Q: How does this minibinder sit on its target, a copper-binding protein from Alphaproteobacteria?

Target: MKFAFALVASLAIVGAAQAQDHGGHGGHAGHEASAAAVEGIGVVRAIDAKKASITINHEPIKALNWPQMTMPFKVSDPAVLANVKVGAKVRFTLKDKKITAIRPF

Starting binder: SFNFNFNFNFDGENSEEQQRKALRDYMKYTRQKEEIERRLKEGPSEELEKLLKKLKKLLEKIMDLIWDFAEANS

Here is the predicted structure of the unmutated complex.
């Protein structure tokens, strides 16, 4: 095996986000110190309920400086996936690396 | 032939350059993953299955970095 899988580097992660998962609120987070939530829009490409994961081709997310891309997201609660279908265009809320709410666009 | 490059380097510090590289690499390796998956639909290949498994693990690690950069820079 000659592949350089040398991403064993422990990146010193400044993952001290104080934000906690909160129930979805329409639109945007308030000014509560830890309530910064990010909203995204995209088309669902895949759902893996066993991994509590959903893959979305999302439009650019300016707050994160992300371009349009397709990527998987973990969900904070599997119930978030209950009414979501592959191919649907959705609006979703991100907090603490997870989707906390998904609703129809 | 399949020509997949998994070389992934960082300078060890969070930076805008490293974030942009991680995002570009994620999109590039995702395209490579899709090509492998397409070839596997055309016929079985244990070599491609093993490569796909390794590529998925690489993509998971890059995704972790993307999240870490997003939190550090937001």
């Amino acid at each position: 095996m000659k592949f350089a899988f040398a991403l064993v580097a422990s990146l010193a992660i400044v993952g001290a986000a104080q934000a906690q998962d909160h129930g979805g609120h329409g639109g945007h987070a308030g000014h509560e110190a830890s309530a910064a939530a990010v909203e995204g829009i995209g088309v669902v490409r895949a759902i893996d309920a066993k991994k509590a994961s959903i893959t979305i081709n999302h439009e650019p997310i300016k707050a994160l400086n992300w371009p349009q891309m397709t990527m998987p997201f973990k969900v904070s609660d599997p119930a978030v996936l209950a009414n979501v279908k592959v191919g649907a265009k959705v609006r979703f809320t991100l907090k603490d690396k997870k989707i906390t709410a998904i609703r129809p666009f | 032939s399949f020509n997949f490059n998994f070389n992934f380097n960082f300078d060890g510090e969070n930076s805008e350059e490293q974030q942009r590289k991680a995002l570009r690499d994620y999109m590039k390796y995702t395209r490579q993953k899709e090509e492998i998956e397409r070839r596997l639909k055309e016929g079985p290949s244990e070599e491609l299955e093993k490569l796909l498994k390794k590529l998925k693990k690489l993509l998971e690690k890059i995704m972790d970095l993307i999240w870490d950069f997003a939190e550090a820079n937001s």

A: Two helices cover a hydrophobic patch around target Trp66, Met69 and Met71, while binder Asp68 forms a salt bridge with target Lys97. All structures and binding changes here are computed predictions, not measurements.

Q: What about Leu65→Thr and Asp68→Glu in binder helix 2? Only Asp68 has a partner, target Lys97.

A: Predicted binding is about level, so the starting design remains the reference, the best so far. The binder sits differently and neither new residue holds a contact, suggesting the bridge is dispensable here.

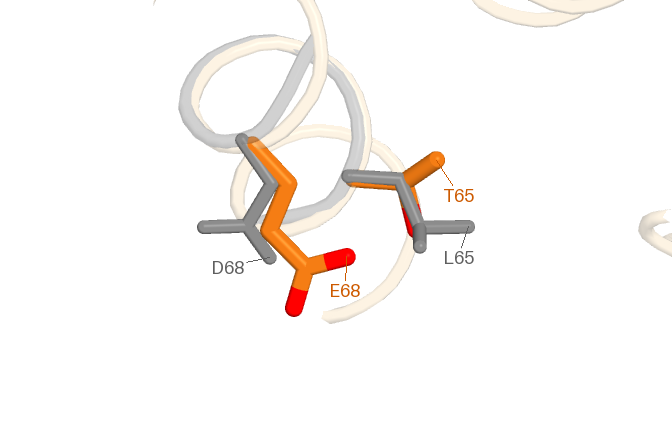
Asp68→Glu and Leu65→Thr, with old side chains gray and new ones orange; target residues, blue in close-ups, are too distant to appear. Dashes in these pictures mark polar contacts in a single prediction; the description keeps to bonds found in a majority of the models.

Q: And Leu23→Pro with Lys54→Arg? Leu23, in helix 1, touches target Trp66, Pro67 and Met69; Lys54 has no partner.

A: The modelled interaction gets weaker. In a different pose, Pro23 misses target Trp66, and proline probably disturbs the helix.

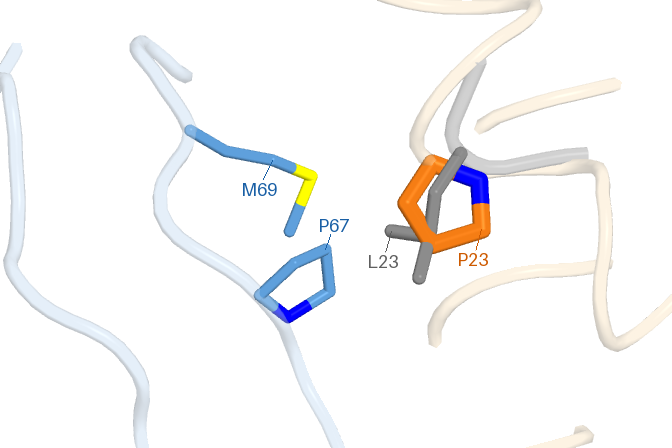
Leu23→Pro beside target Pro67 and Met69.

Q: Glu71 rests against target Lys97. What of Glu71→Lys, with Asn14→Asp, Leu58→Met and Leu65→Ser outside the interface?

A: This variant underperforms in silico. Lys71 finds no partner and binder Asp68 loses its bridge, possibly through repulsion between the lysines.

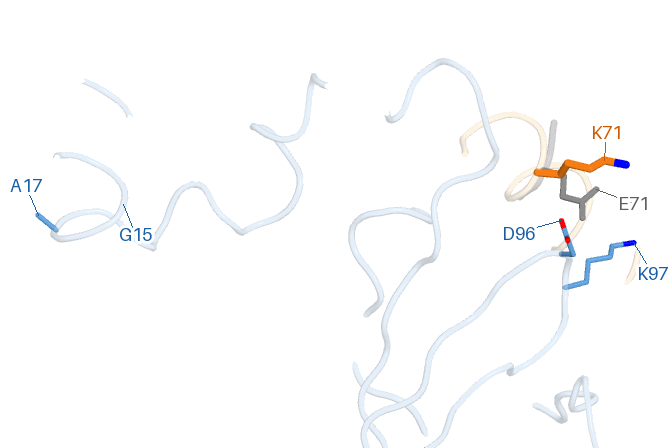
Glu71→Lys with target Asp96 and Lys97.

Q: Ala70 touches target Trp66. How does Ala70→Leu fare alongside Asn14→Ala, Leu51→Met and Leu65→Pro, at noncontacting positions?

A: They are predicted to impair binding greatly. Leu70 adds target Met69 and Met71, but binder Gln19 and Leu23 lose contacts. Proline within helix 2 is a plausible, unisolated cause.

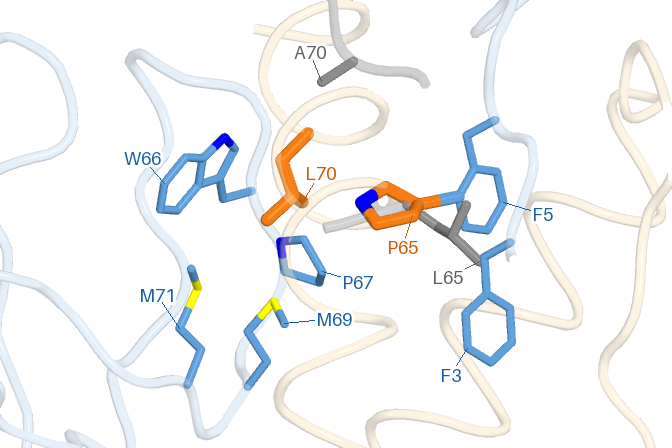
Ala70→Leu and Leu65→Pro with target Trp66, Met69 and Met71.

Q: What about Lys41→Arg and Ser74→Gln, where neither original residue engages the target?

A: The modelled interaction gets stronger, making this the reference. The pose shifts and terminal Gln74 grazes target Ala35 and Leu64, which hardly explains the gain.

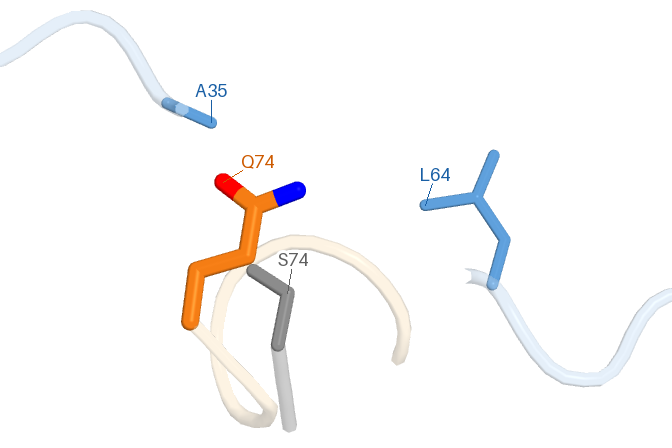
Ser74→Gln near target Ala35 and Leu64.

Q: Tyr26 lies against target Met69 and Met71, and binder Ile66 against target Trp66. What do Tyr26→Met and Ile66→Met do?

A: Together they are predicted to improve binding, and both carry forward. In a new pose, Met26 meets target Met71 and Pro72, while Met66 spans target Trp66, Met69 and Met71. Flexible methionines may fit this greasy surface better.

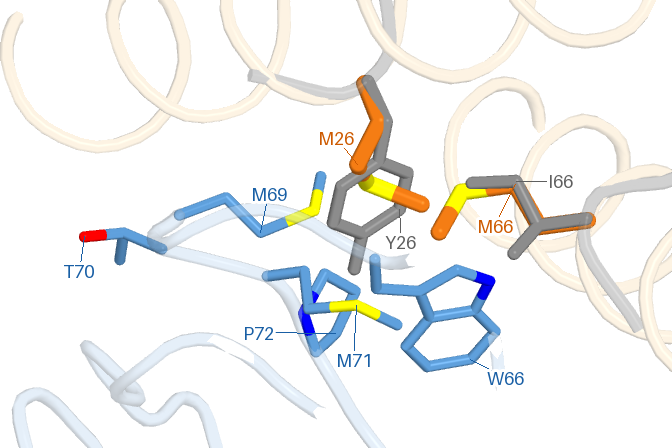
Tyr26→Met and Ile66→Met with target Trp66, Met69, Met71 and Pro72.

Q: And Gln19→Leu, Leu23→Ile, Lys56→Tyr and Phe69→Tyr? Gln19 skims target Leu64 and Asn65, Leu23 covers target Trp66, Pro67 and Met69, Lys56 pairs with target Asp48, and Phe69 is free.

A: This variant outperforms the reference in silico and replaces it. Leu19 contacts target Asn65, Ile23 retains target Pro67 and Met69, and Tyr56 lies against target Lys51 and Ser53. Binder Lys33 gains a hydrogen bond to target Thr55. Broader packing may help, though no substitution earns individual credit.

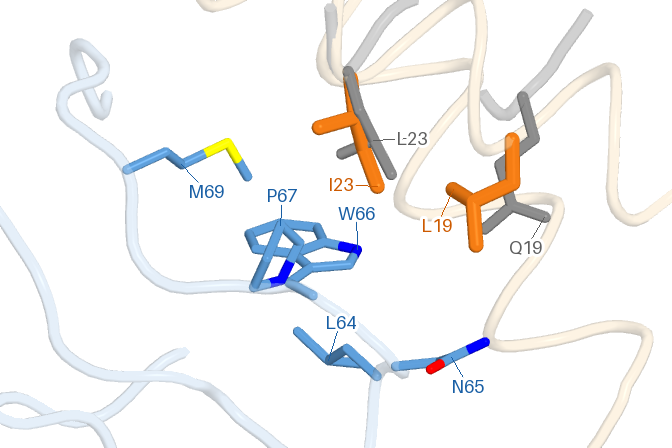
Leu23→Ile and Gln19→Leu with target Asn65, Pro67 and Met69.

Q: Lys33 now touches target Thr55 and Pro72, and Asp68 bridges to target Lys97. What follows from Lys33→Glu and Asp68→Ser?

A: The modelled interaction gets much weaker. Glu33 pairs with target Arg45 and hydrogen-bonds to target Thr70, while Ser68 holds nothing. The charge reversal may encourage the different pose.

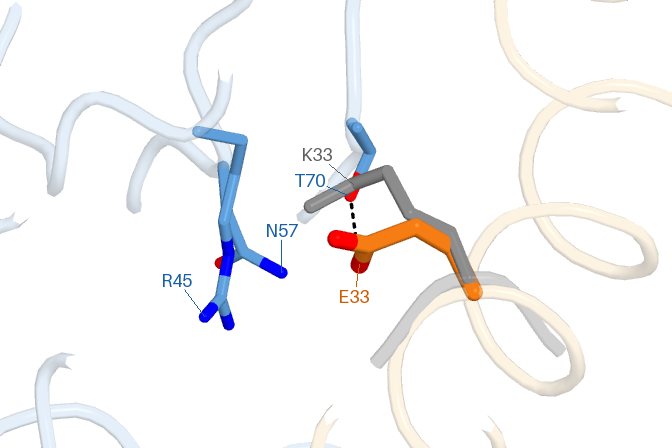
Lys33→Glu with target Arg45 and Thr70.

Q: Thr30 hydrogen-bonds to the target's Thr70 backbone and nestles against its Met71 and Pro72; Tyr56 touches target Lys51 and Ser53. What about Thr30→Phe with Tyr56→Gln?

A: The pair underperforms badly in silico. Phe30 keeps some packing without the hydrogen bond, and Gln56 disengages. The ring's bulk may force the accompanying change of pose.

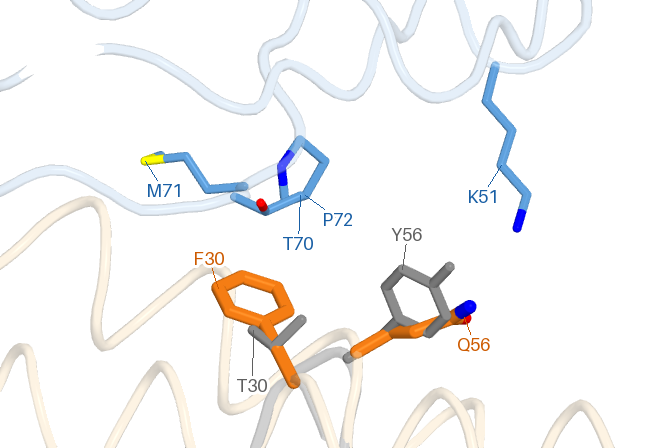
Thr30→Phe and Tyr56→Gln with target Lys51, Thr70, Met71 and Pro72.

Q: And Lys33→Tyr with Met66→Trp? Lys33 contacts target Thr55 and Pro72; Met66 contacts target Trp66 and Met69.

A: They are predicted to impair binding severely. Tyr33 only brushes its partners. The new tryptophan reaches target Leu64 but leaves target Met69, and binder Leu19, Met26 and Thr30 lose packing, perhaps displaced by its size.

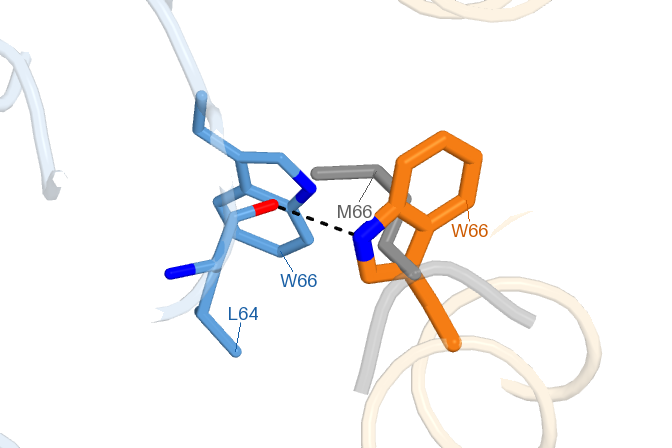
Met66→Trp beside target Leu64 and Trp66.

Q: Glu34 pairs with target Arg45, and Ala70 touches target Leu64. What of Glu34→Arg and Ala70→His?

A: Predicted binding hardly changes, and the reference stays. Arg34 loses the bridge and His70 keeps target Leu64. New contacts elsewhere, including binder Tyr56 with target Asp48, may compensate.

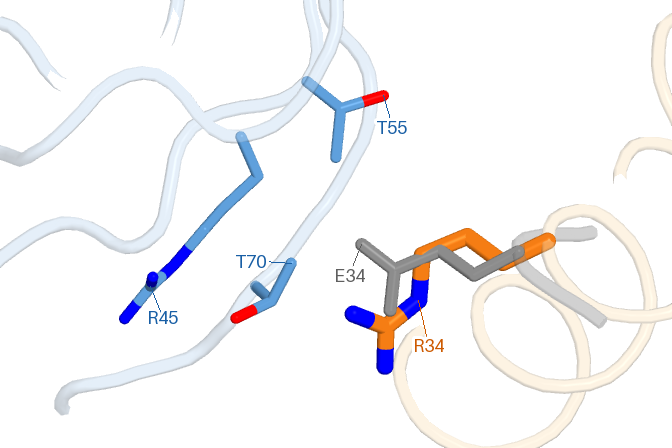
Glu34→Arg with target Arg45, Thr55 and Thr70.

Q: How about Thr30→Asn and Glu60→Ile? Thr30 sits on the target's Thr70–Pro72 strand, and Glu60 grazes target Lys74.

A: The modelled interaction gets weaker. Asn30 bonds to the target's Gln68 backbone instead, and Ile60 meets target Met71 in another pose. Polarity alone apparently cannot replace threonine's fit.

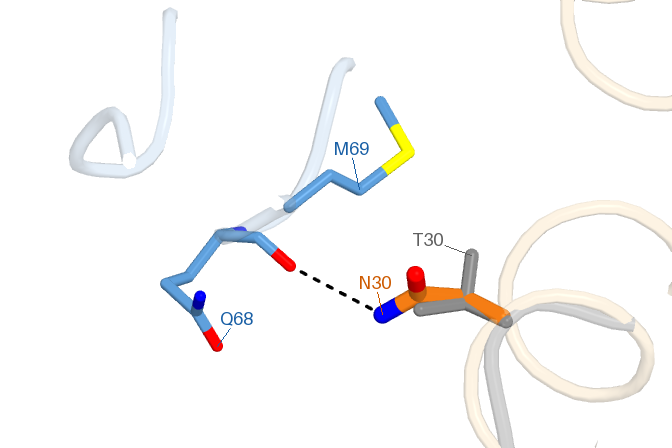
Thr30→Asn with target Gln68 and Met69.

Q: And Thr30→Ala, Leu52→Met, Leu59→Pro and Glu60→Asp? Thr30 holds that strand, Leu59 touches target Pro72, and Leu52 and Glu60 skim target Lys51 and Lys74, respectively.

A: In silico, the variant underperforms heavily. Ala30 loses contact as the binder repositions, although Asp60 bridges to target Lys74. Lost packing and a helical proline could both contribute.

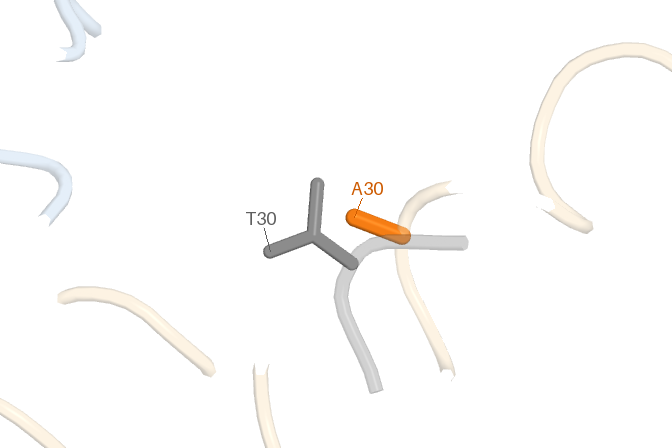
Thr30→Ala, with no target residue near enough to draw.

Q: What about Met27→Phe, Glu34→Asn, Leu52→Pro and Glu60→Lys? The originals meet target Met69, Arg45, Lys51 and Lys74, respectively, the latter two lightly.

A: These are predicted to impair binding sharply. Phe27 retains target Met69, but Asn34 loses the bridge, and Pro52 and Lys60 lack partners. Proline may again distort helix 2.

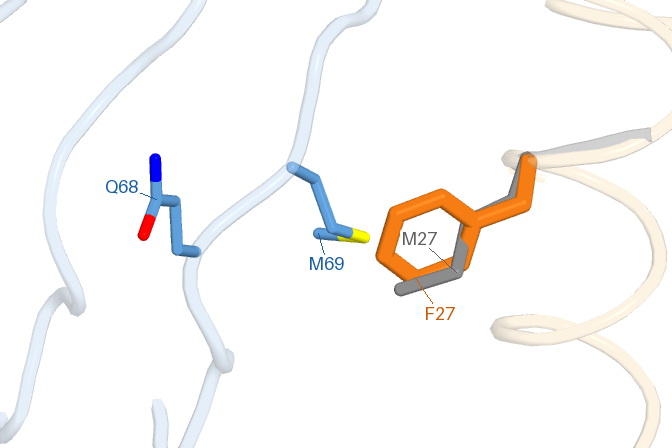
Met27→Phe beside target Gln68 and Met69.

Q: With Thr30 on the target strand and Asp68 paired with target Lys97, what do Thr30→Tyr and Asp68→Gln do?

A: The modelled interaction gets far weaker. Tyr30 bonds to target Thr55, apparently displacing binder Lys33, and the bridges from binder positions 34 and 68 disappear.

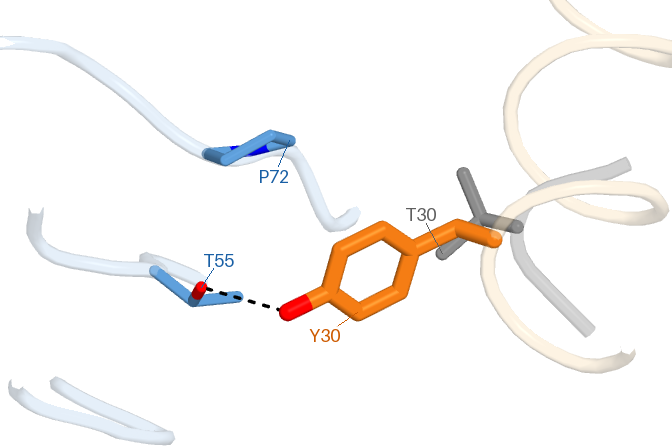
Thr30→Tyr with target Thr55 and Pro72.

Q: And Ile23→Val, Met26→Arg, Tyr56→Trp and Trp67→Glu? Ile23 touches target Pro67 and Met69, Met26 target Met71, and Tyr56 target Lys51 and Ser53. Trp67 lodges among target Leu64, Trp66 and Leu94 through Lys97.

A: This underperforms drastically in silico. No reliable placement emerges, so contacts cannot be read; putting charges into the hydrophobic face is a likely cause.

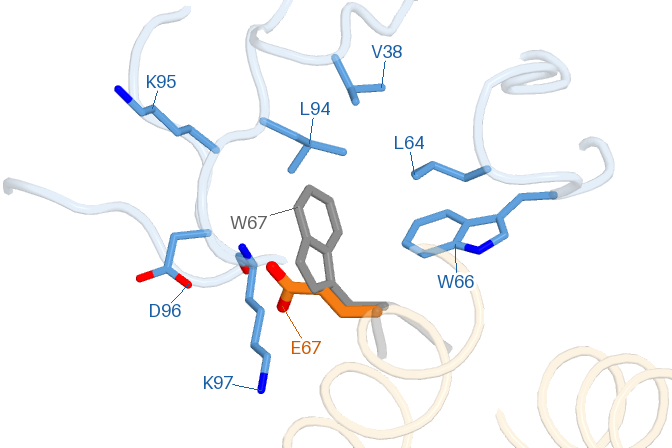
Trp67→Glu overlaid on the earlier pose, with target Leu64, Trp66, Leu94 and Lys97.

Q: What if Lys33→Tyr accompanies Asp64→Glu? Lys33 bonds to target Thr55, and Asp64 bridges to target Lys97.

A: Computed binding holds steady, leaving the reference unchanged. Tyr33 grazes target Thr55, and Glu64 touches target Lys97 without bridging. This suggests Met66→Trp drove the earlier loss involving Lys33→Tyr.

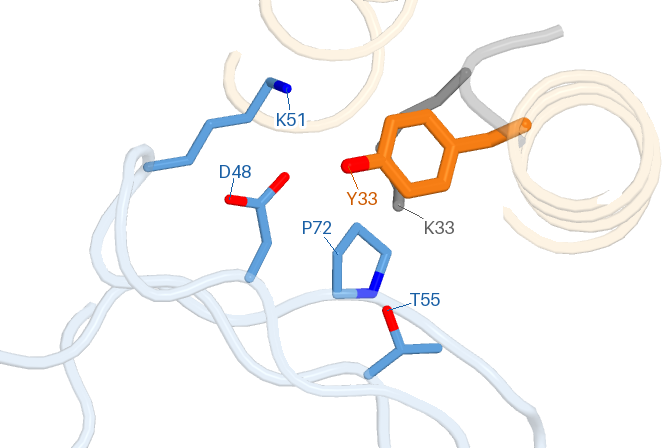
Lys33→Tyr with target Asp48, Lys51 and Thr55.

Q: How about Met26→Leu, Glu34→Gly, Tyr56→Arg and Leu59→Arg? Their target partners include Met71, Arg45, Lys51 and Pro72, respectively.

A: The set is predicted to impair binding greatly. In a different pose, all four have faint contacts or none. Glycine may loosen helix 1, and arginines may suit the nearby target lysines poorly.

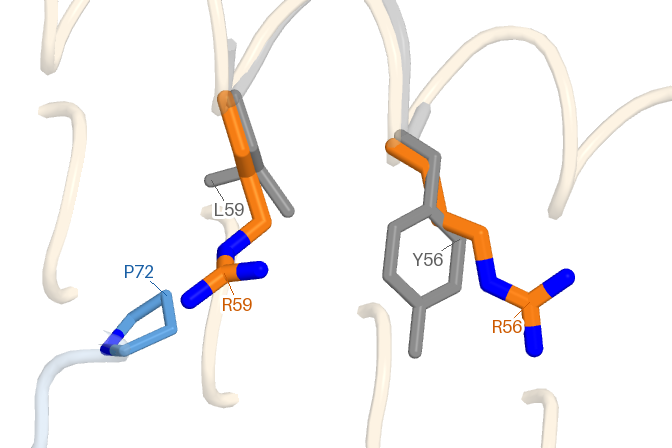
Tyr56→Arg and Leu59→Arg with target Pro72.

Q: And Lys33→Arg with Tyr56→Glu? Lys33 meets target Thr55 and Pro72, and Tyr56 target Lys51 and Ser53.

A: The modelled interaction is essentially unchanged, so neither is kept. Arg33 preserves its partners, and Glu56 bridges to target Lys51, plausibly offsetting the lost ring.

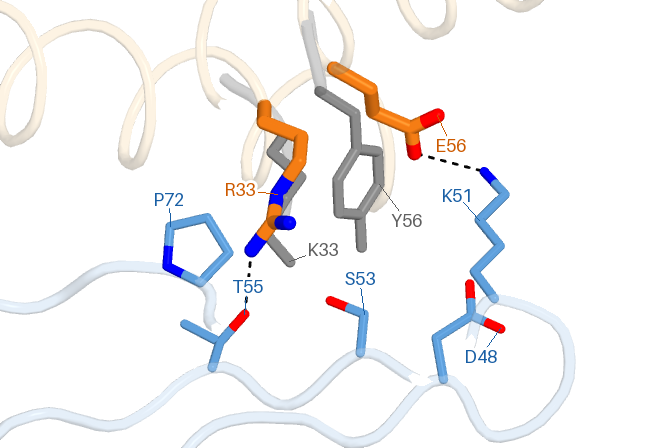
Lys33→Arg and Tyr56→Glu with target Lys51, Ser53, Thr55 and Pro72.

Q: Which design comes out best?

A: The one carrying Gln19→Leu, Leu23→Ile, Tyr26→Met, Lys41→Arg, Lys56→Tyr, Ile66→Met, Phe69→Tyr and Ser74→Gln. It far outperforms the start in silico, with a confidently predicted interface.

Final binder: SFNFNFNFNFDGENSEEQLRKAIRDMMKYTRQKEEIERRLREGPSEELEKLLKKLYKLLEKIMDLMWDYAEANQ

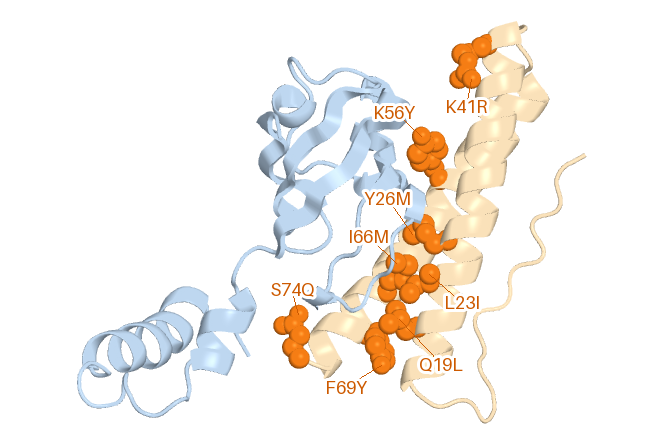
The final complex, target pale blue and binder pale orange, with substituted side chains as orange spheres.

Q: What does this target want from a binder?

A: The predictions favor a hydrophobic face: binder Ile23, Met26, Met27, Met63 and Met66 over the target's Trp66–Phe73 stretch, with aromatic binder Trp67 between target Trp66 and Leu94–Lys97. They also favor compact Thr30. Every variant replacing it underperforms, though always with other substitutions; shape may matter most, since its hydrogen bond disappears in some neutral variants.

The rim looks more permissive. Binder position 33 accepts lysine, arginine or, in one pairing, tyrosine, and 56 accepts tyrosine or glutamate. Acidic residues suit target Lys97 and Arg45, though individual bridges can go. The predictions disfavor helical prolines, charges in the hydrophobic face, and bulky rings at binder positions 30 and 66.